# Lab notebook: a nanobody against the methyltransferase RlmH

The target is ribosomal RNA large subunit methyltransferase H (RlmH), an enzyme that methylates a pseudouridine in bacterial 23S rRNA. The chain modelled here may be one domain of it.

Target sequence: MEITIVAVGKIKERYLKEGIAEYLKRLSPYARLAVIEVDDENAPENLSPAEAEKVVKKEGERILAKITPSSFVIALDLKGKNLSSEEFAHFISEKNLYGQSKLTFIIGGSLGLSREVLERADFKLSFGRMTYPHQLMRLILLEQIYRAFKIIRGEPYHK

The binder is a nanobody, a single antibody domain that reaches its target through three loops, CDR1, CDR2 and CDR3. Both chains are numbered sequentially from their first residue, not by an antibody scheme.

Starting binder sequence: EVQLVESGGGLVQAGGSLGLSCSASGLTSIIVEMGWYRQAPGKQREFVARIRYLGKTKYADTVKGRFTISRDNAKNTVYLQMNSLKPEDTAVYYCSSVDYRRKKYWGQGTLVTVSS

Predicted starting complex, target first:
Amino acid sequence: MEITIVAVGKIKERYLKEGIAEYLKRLSPYARLAVIEVDDENAPENLSPAEAEKVVKKEGERILAKITPSSFVIALDLKGKNLSSEEFAHFISEKNLYGQSKLTFIIGGSLGLSREVLERADFKLSFGRMTYPHQLMRLILLEQIYRAFKIIRGEPYHK
Amino acid sequence: EVQLVESGGGLVQAGGSLGLSCSASGLTSIIVEMGWYRQAPGKQREFVARIRYLGKTKYADTVKGRFTISRDNAKNTVYLQMNSLKPEDTAVYYCSSVDYRRKKYWGQGTLVTVSS
Repeated sequence: MEITIVAVGKIKERYLKEGIAEYLKRLSPYARLAVIEVDDENAPENLSPAEAEKVVKKEGERILAKITPSSFVIALDLKGKNLSSEEFAHFISEKNLYGQSKLTFIIGGSLGLSREVLERADFKLSFGRMTYPHQLMRLILLEQIYRAFKIIRGEPYHK
Repeated sequence: EVQLVESGGGLVQAGGSLGLSCSASGLTSIIVEMGWYRQAPGKQREFVARIRYLGKTKYADTVKGRFTISRDNAKNTVYLQMNSLKPEDTAVYYCSSVDYRRKKYWGQGTLVTVSS
């Protein structure tokens, strides 16, 4: 199974870099993982709605350029479907067995995802109603993918 | 080891209804899919219905609209509600499950007889 994470922006904090590296290492026996960073757009603190839309659109174009046409695209979106860890494990396992062994997860920048990215997505995933920093979300996603593989194989990790 | 135990088989009149259930135990990994197959005397085992953990279903054309498959994920149990039964539905009904490696497990079967 191939899993690609396309994320806006670079990881700035050392603890996040180290955490991400740890989960990528743990995931290597389970899947071929790649993380693709696209540049964020510089944004002033007081953006108008029109300026914010331009930022999101430019970031969206960069994201779309990195998506392999044949992959199943999962956008992280607050309005997406909230899954339990068990449901997420089954989601991944069903894609691998019955249709699509190439998954692409998308994490937007601070202003979210463009309409075009959301329309490309085959599925919208939510980690609940809370808002998380987008760099931390990358780590959370990797941990949840690792947890999903532990559930799939019945290996000790998940309660 | 993984064990599938069916229940609910029996004799029923044509036009009647019957519910089957199947419980899985001894699981060492997730069950991705659960389903029902049937085998009439002198015939090969044929697909009836299946359901995945997230609720996606599939039915054989011969049972669509008459049979309903459902699943209780907390109990690892699959159900088959059979309505408008016909003599042609007479068969041994087998529960099946599929794990993440595509390994298939079978129950012992339960006999359903539909009389005229």

The site is mostly helical. One stretch of the target runs from E86 to Y98 and mixes acidic residues (E86, E87, E94) with greasy or aromatic ones (F91, L97, Y98). A second patch, I151 to G154, adds two isoleucines and the positively charged R153. In the starting model, CDR1 and CDR2 lie along the first stretch, CDR1 also reaches the second patch, and CDR3 touches both.

Every structure and every verdict below is computed; no measured affinity supports any of them.

## 1. Y53N

The first mutant changes Y53 of the binder's CDR2 to asparagine. In terms of binding, Y53N is predicted to be a large step backward from the running best, which is still the starting design. Y53 packs against target residues E87 and H90, and its backbone hydrogen-bonds to E94. With N53 the model settles on no reliable placement, so its contacts cannot be read. Asparagine is smaller and has no aromatic ring, so lost packing is a likely reason. Y53 stays.

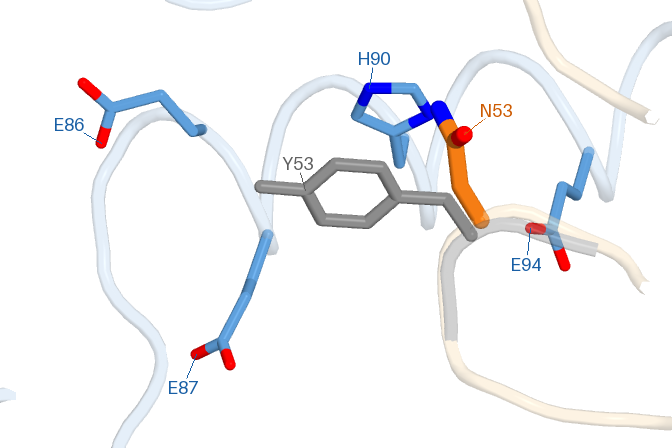
Y53N laid onto the earlier design's pose, with target residues E86, E87, H90 and E94; old side chain gray, new one orange, target blue. Dashes in these pictures mark polar contacts in a single prediction; some don't hold up in repeat predictions, and the text doesn't count them.

## 2. L54F

Next door in CDR2, L54 becomes phenylalanine. In terms of binding the target, L54F presumably makes the binder superior to the running best, by a plain margin. L54 packs on E87 and F91 of the target. F54 keeps both and adds H90 and E94. The larger aromatic side chain probably covers more of this helical surface. The mutation is carried forward, and the running best now has F54.

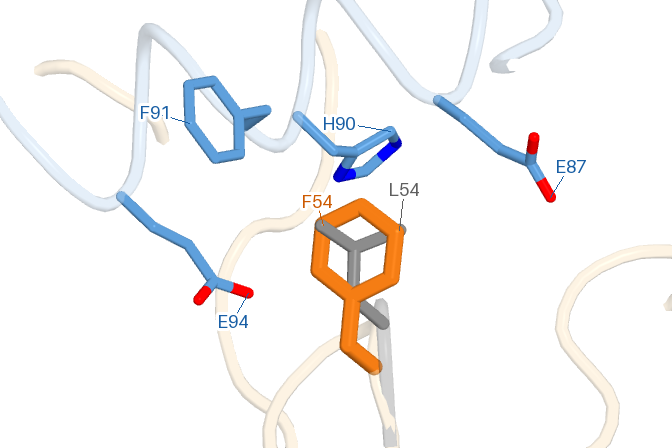
L54F beside target residues E87, H90, F91 and E94.

## 3. Y100L

In CDR3, Y100 is replaced by leucine. One would expect the Y100L variant, compared with the running best, to bind the target much more weakly. Y100 packs on I152 and R153, the second patch of the site. The L100 mutant yields no pose that can be trusted, so there are no new contacts to compare. Leucine is greasy but lacks the aromatic ring and hydroxyl of tyrosine, and here greasiness alone appears not to be enough. Y100 is kept.

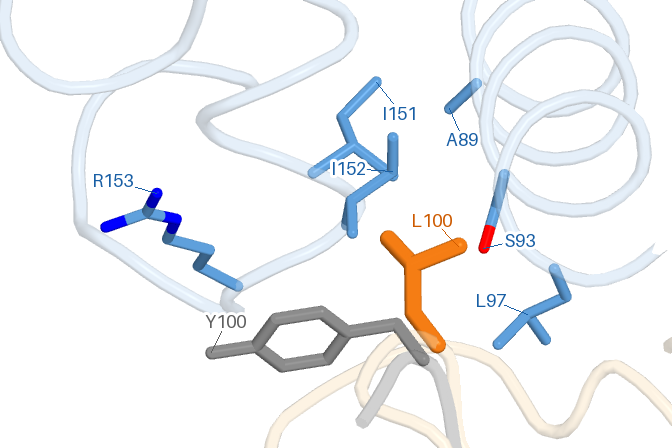
Y100L laid onto the earlier design's pose, with target residues A89, S93, L97, I151, I152 and R153.

## 4. E33P

E33, in the binder's CDR1, is changed to proline. The E33P variant looks like a far worse binder than the running best, according to the prediction. E33 hydrogen-bonds to Y98 of the target. P33 only grazes L97 and Y98, and the neighbouring V32 loses its packing on Y98. The binder's R102 gains a hydrogen bond to the backbone of N96, which evidently does not compensate. Proline's side chain cannot hydrogen-bond, so the lost polar contact is a plausible cause. E33 remains.

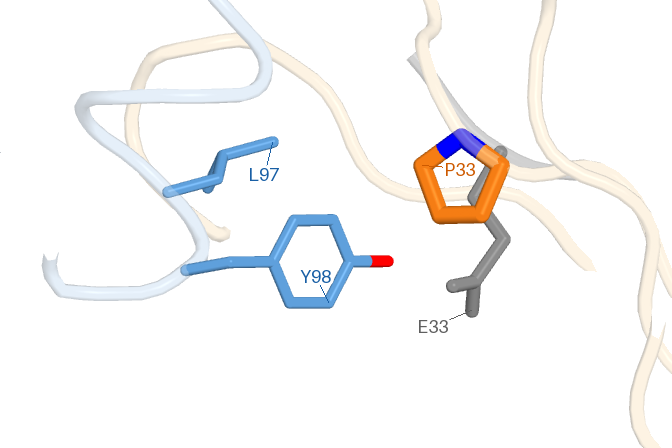
E33P beside target residues L97 and Y98.

## 5. R52K

This CDR2 mutation swaps one positively charged residue for another, R52 to lysine. R52K on the target: probable impairment, and a large one by prediction. R52 packs on E94 and Y98. K52 gives no dependable pose, so the fate of those contacts is unknown. Lysine keeps the charge but not arginine's broad, flat end group, which suggests that charge alone does not fill this role. R52 stays in the running best.

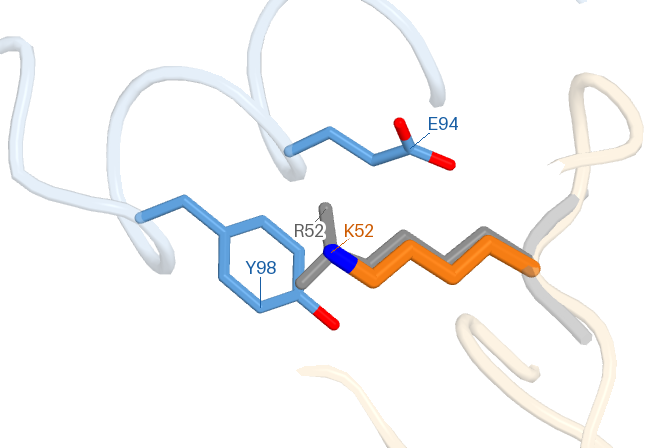
R52K beside target residues E94 and Y98.

## 6. S29G

S29 in CDR1 becomes glycine, which has no side chain beyond a hydrogen. Scored the S29G variant; verdict beneficial, a plain predicted gain. S29 packs on the target's R153. G29 makes only faint contact with I152, R153 and G154, but the adjacent T28 gains a backbone-to-backbone hydrogen bond with G154. Glycine's small size and flexibility may let the loop make that bond, though this is an inference. The mutation is carried forward, so the running best now has F54 and G29.

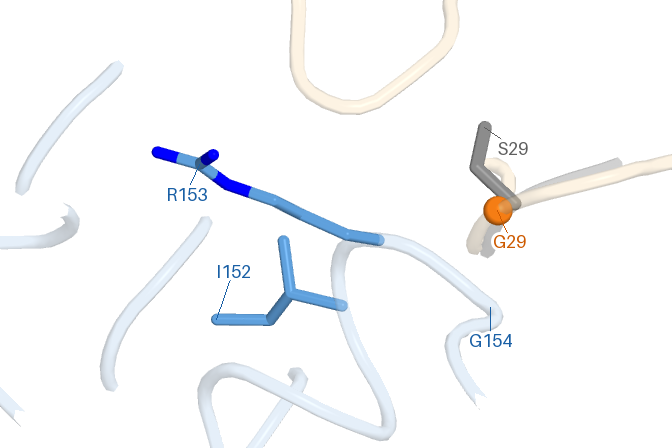
S29G beside target residues I152, R153 and G154.

## 7. E33P, on the new background

The same proline mutation at E33 is tried again, this time alongside G29. In terms of binding, E33P is again predicted to be a large step backward from the running best. The hydrogen bond from E33 to the target's Y98 gives way to simple packing on Y98. V32 loses its packing on L97 and Y98, and F54 loses E94. Even with better contact at position 33 than in the earlier attempt, the polar interaction is missing, which again fits the poor result. E33 is retained.

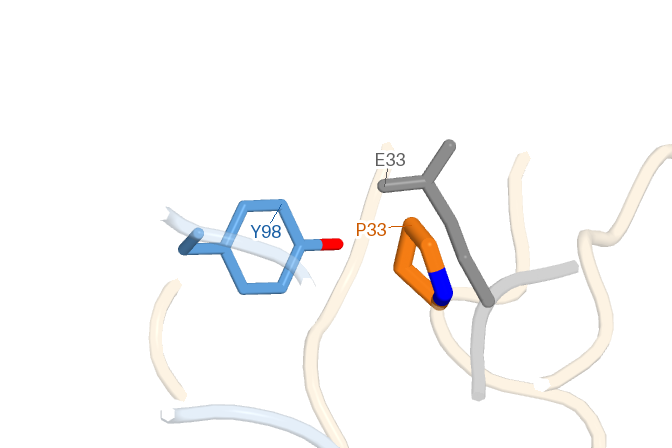
E33P beside target residue Y98.

## 8. V98I

V98 in CDR3 is lengthened slightly to isoleucine. In terms of binding the target, V98I presumably makes the binder on par with the running best. V98 has no steady contact with the target, and I98 only brushes L97. F54 loses its packing on E94 in this model. One extra carbon at the edge of the interface probably changes little. The mutation is not carried forward, and V98 stays.

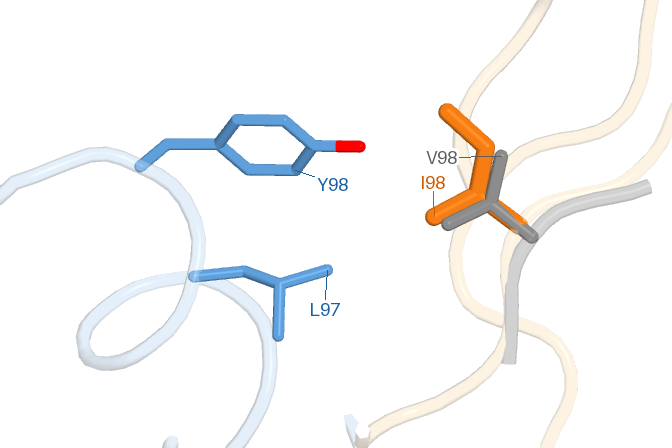
V98I beside target residues L97 and Y98.

## 9. V32I

The same small enlargement is made in CDR1, at V32. One would expect the V32I variant, compared with the running best, to bind the target more weakly. V32 packs on E94, L97 and Y98 of the target, and I32 packs on exactly the same three. The contacts therefore do not explain the loss. The added bulk may fit less comfortably, but nothing in the model shows it directly. V32 is kept.

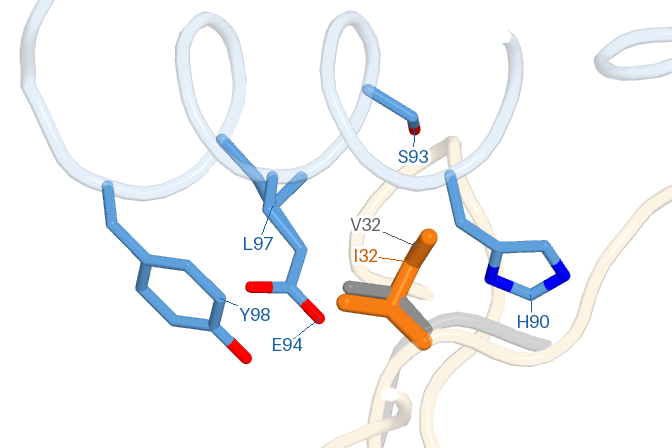
V32I beside target residues H90, S93, E94, L97 and Y98.

## 10. R52M

R52 is revisited, now with methionine, a long but uncharged side chain. The R52M variant looks like a worse binder than the running best, again as a prediction. M52 packs on E94 and Y98, just as R52 does, so the contact list is unchanged. Methionine, like lysine before it, lacks arginine's broad charged group, which is the likeliest common thread. The predicted loss is plain here, whereas that of R52K is large. R52 stays.

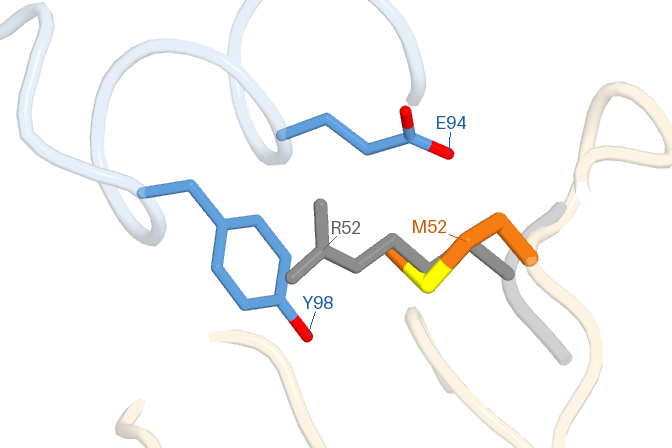
R52M beside target residues E94 and Y98.

## 11. I30P

I30 in CDR1 is replaced by proline. I30P on the target: probable impairment, with a large predicted loss. I30 packs on H90, I151 and I152 and shares a backbone-to-backbone hydrogen bond with I152. P30 packs on H90, S93 and I152, but that hydrogen bond is gone. So are the backbone bonds from T28 to G154 and from Y53 to E94, along with F54's packing on E94. V32's new contact with S93 is small return. Proline restricts the backbone and has no backbone N–H, which probably disturbs this loop. I30 is kept.

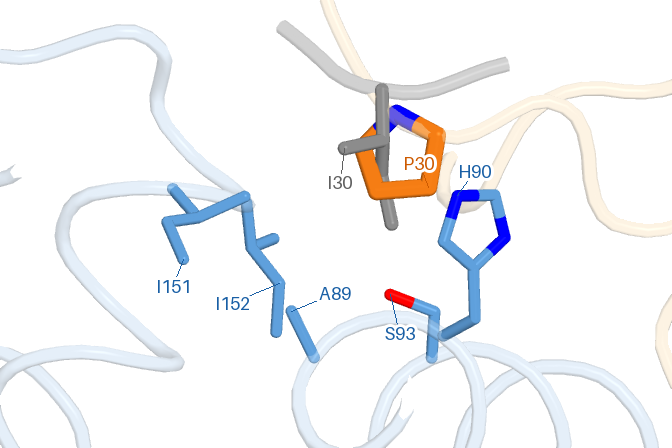
I30P beside target residues A89, H90, S93, I151 and I152.

## 12. Y100E

Y100 in CDR3 is tested again, with glutamate. Scored the Y100E variant; verdict detrimental, with a large predicted loss. Y100 packs on I152 and R153; E100 keeps only I152. A negative charge near the target's R153 might sound attractive, but the model shows no contact between them. Leucine and glutamate differ greatly, yet both lack the aromatic ring, and that shared absence is the simplest explanation. Y100 remains.

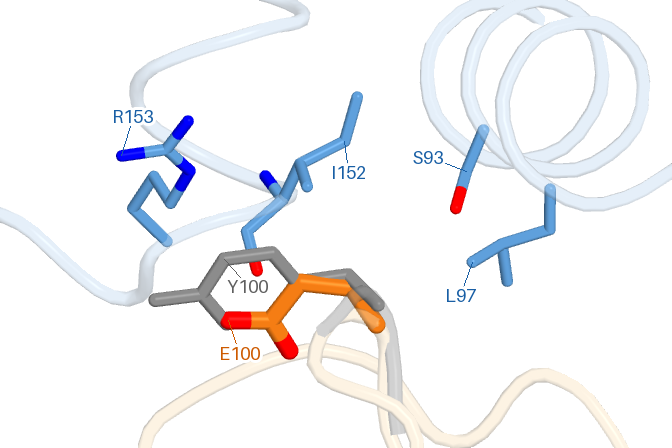
Y100E beside target residues S93, L97, I152 and R153.

## 13. E33P + K56D + V98I

Three mutations arrive together: E33P in CDR1, K56D in CDR2 and V98I in CDR3. In terms of binding, E33P + K56D + V98I is predicted to be a step backward from the running best. P33 packs on Y98 but lacks E33's hydrogen bond. V32 loses L97 and Y98, and F54 loses E94, while I30 gains S93. Neither residue 56 nor residue 98 steadily touches the target, before or after. The E33P mutant fared badly alone, so it is the likely burden, but the share of K56D cannot be separated. None of the three is carried forward.

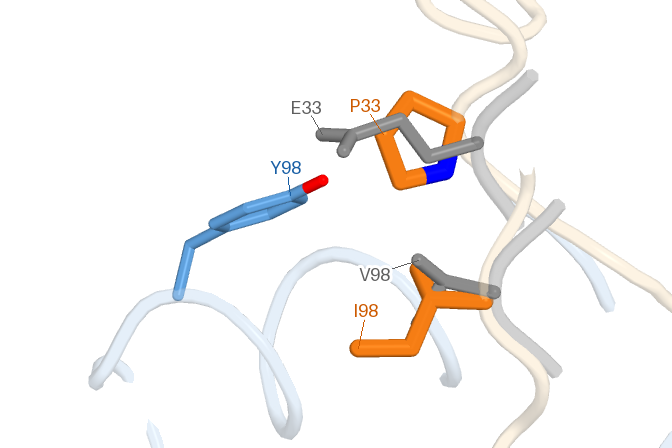
E33P and V98I beside target residue Y98.

## 14. R102I

R102 in CDR3 becomes isoleucine. In terms of binding the target, R102I presumably makes the binder inferior to the running best. The side chain of R102 hydrogen-bonds to the backbone of the target's L97 and packs on L97. I102 keeps the packing but not the bond, and V32 loses its contact with Y98. Replacing a charged, polar side chain with a greasy one probably costs more than it returns. R102 stays.

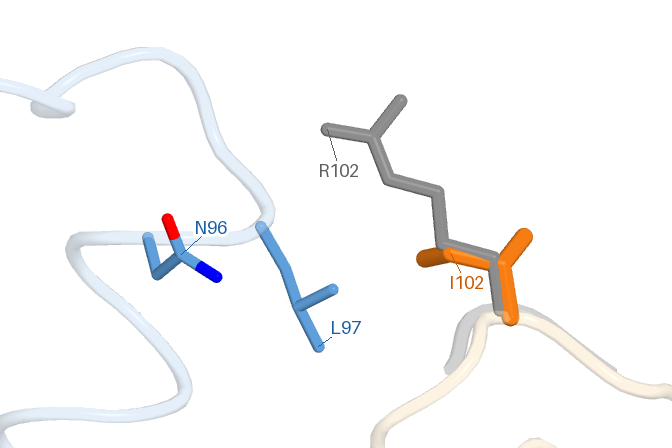
R102I beside target residues N96 and L97.

## 15. K56D + V98I + R102K

This mutant combines K56D in CDR2 with V98I and R102K in CDR3. One would expect the K56D + V98I + R102K variant, compared with the running best, to bind the target more tightly. K102 packs on L97 but loses R102's hydrogen bond to the L97 backbone. I98 lightly touches Y98, and D56 has no steady contact. The contacts do not account for the gain. V98I alone is neutral, while K56D and R102K are never tested singly, so the credit stays shared. All three are carried forward.

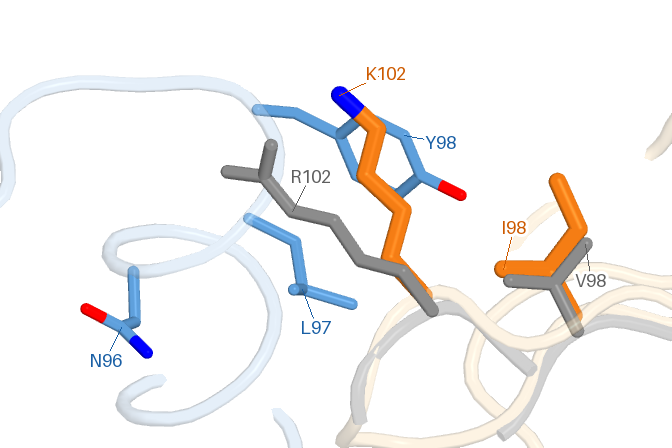
R102K and V98I beside target residues N96, L97 and Y98.

## The final design

The overall best is this last mutant, which carries S29G, L54F, K56D, V98I and R102K. It is predicted to be far better than the starting design, and its modelled interface is confident.

Final binder sequence: EVQLVESGGGLVQAGGSLGLSCSASGLTGIIVEMGWYRQAPGKQREFVARIRYFGDTKYADTVKGRFTISRDNAKNTVYLQMNSLKPEDTAVYYCSSIDYRKKKYWGQGTLVTVSS

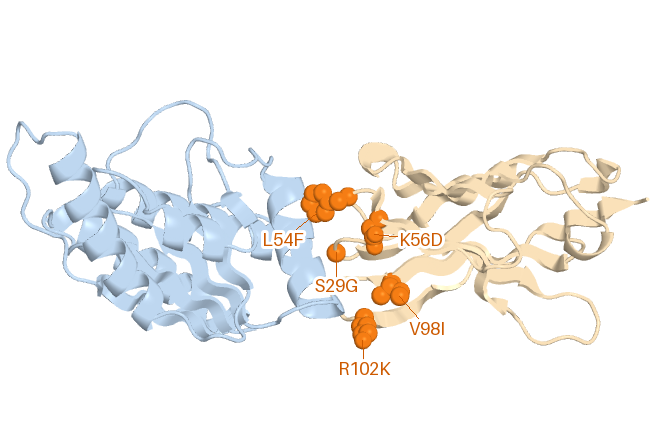
The whole final complex, target pale blue and binder pale orange, with side chains that differ from the start as orange spheres.

## What this target wants from a binder

The predictions favor aromatic side chains at two anchor points. Y100 sits on the target's I152 and R153, and neither leucine nor glutamate replaces it. Y53 covers E87 and H90, and asparagine fails there. Position 54 favors phenylalanine over leucine, with wider contact across E87, H90, F91 and E94.

Beside E94 and Y98, arginine at position 52 is favored over both lysine and methionine, so neither charge nor length alone seems sufficient. At position 33, a glutamate that can hydrogen-bond to Y98 is favored; every mutant with proline there does worse.

In CDR1, I30 should stay greasy and keep its backbone free to bond with I152, which argues against proline. V32 is best left small, though the reason is unclear. Glycine at position 29 is favored even though it gives up side-chain contact.

At position 102, the predictions disfavor isoleucine. Lysine is acceptable in the winning combination, which hints that a positive charge is useful near L97. The separate effects of K102 and D56 remain open, and I98 looks neutral by itself. A matching contact list is no guarantee either: V32I and R52M keep theirs and are still predicted to bind less well.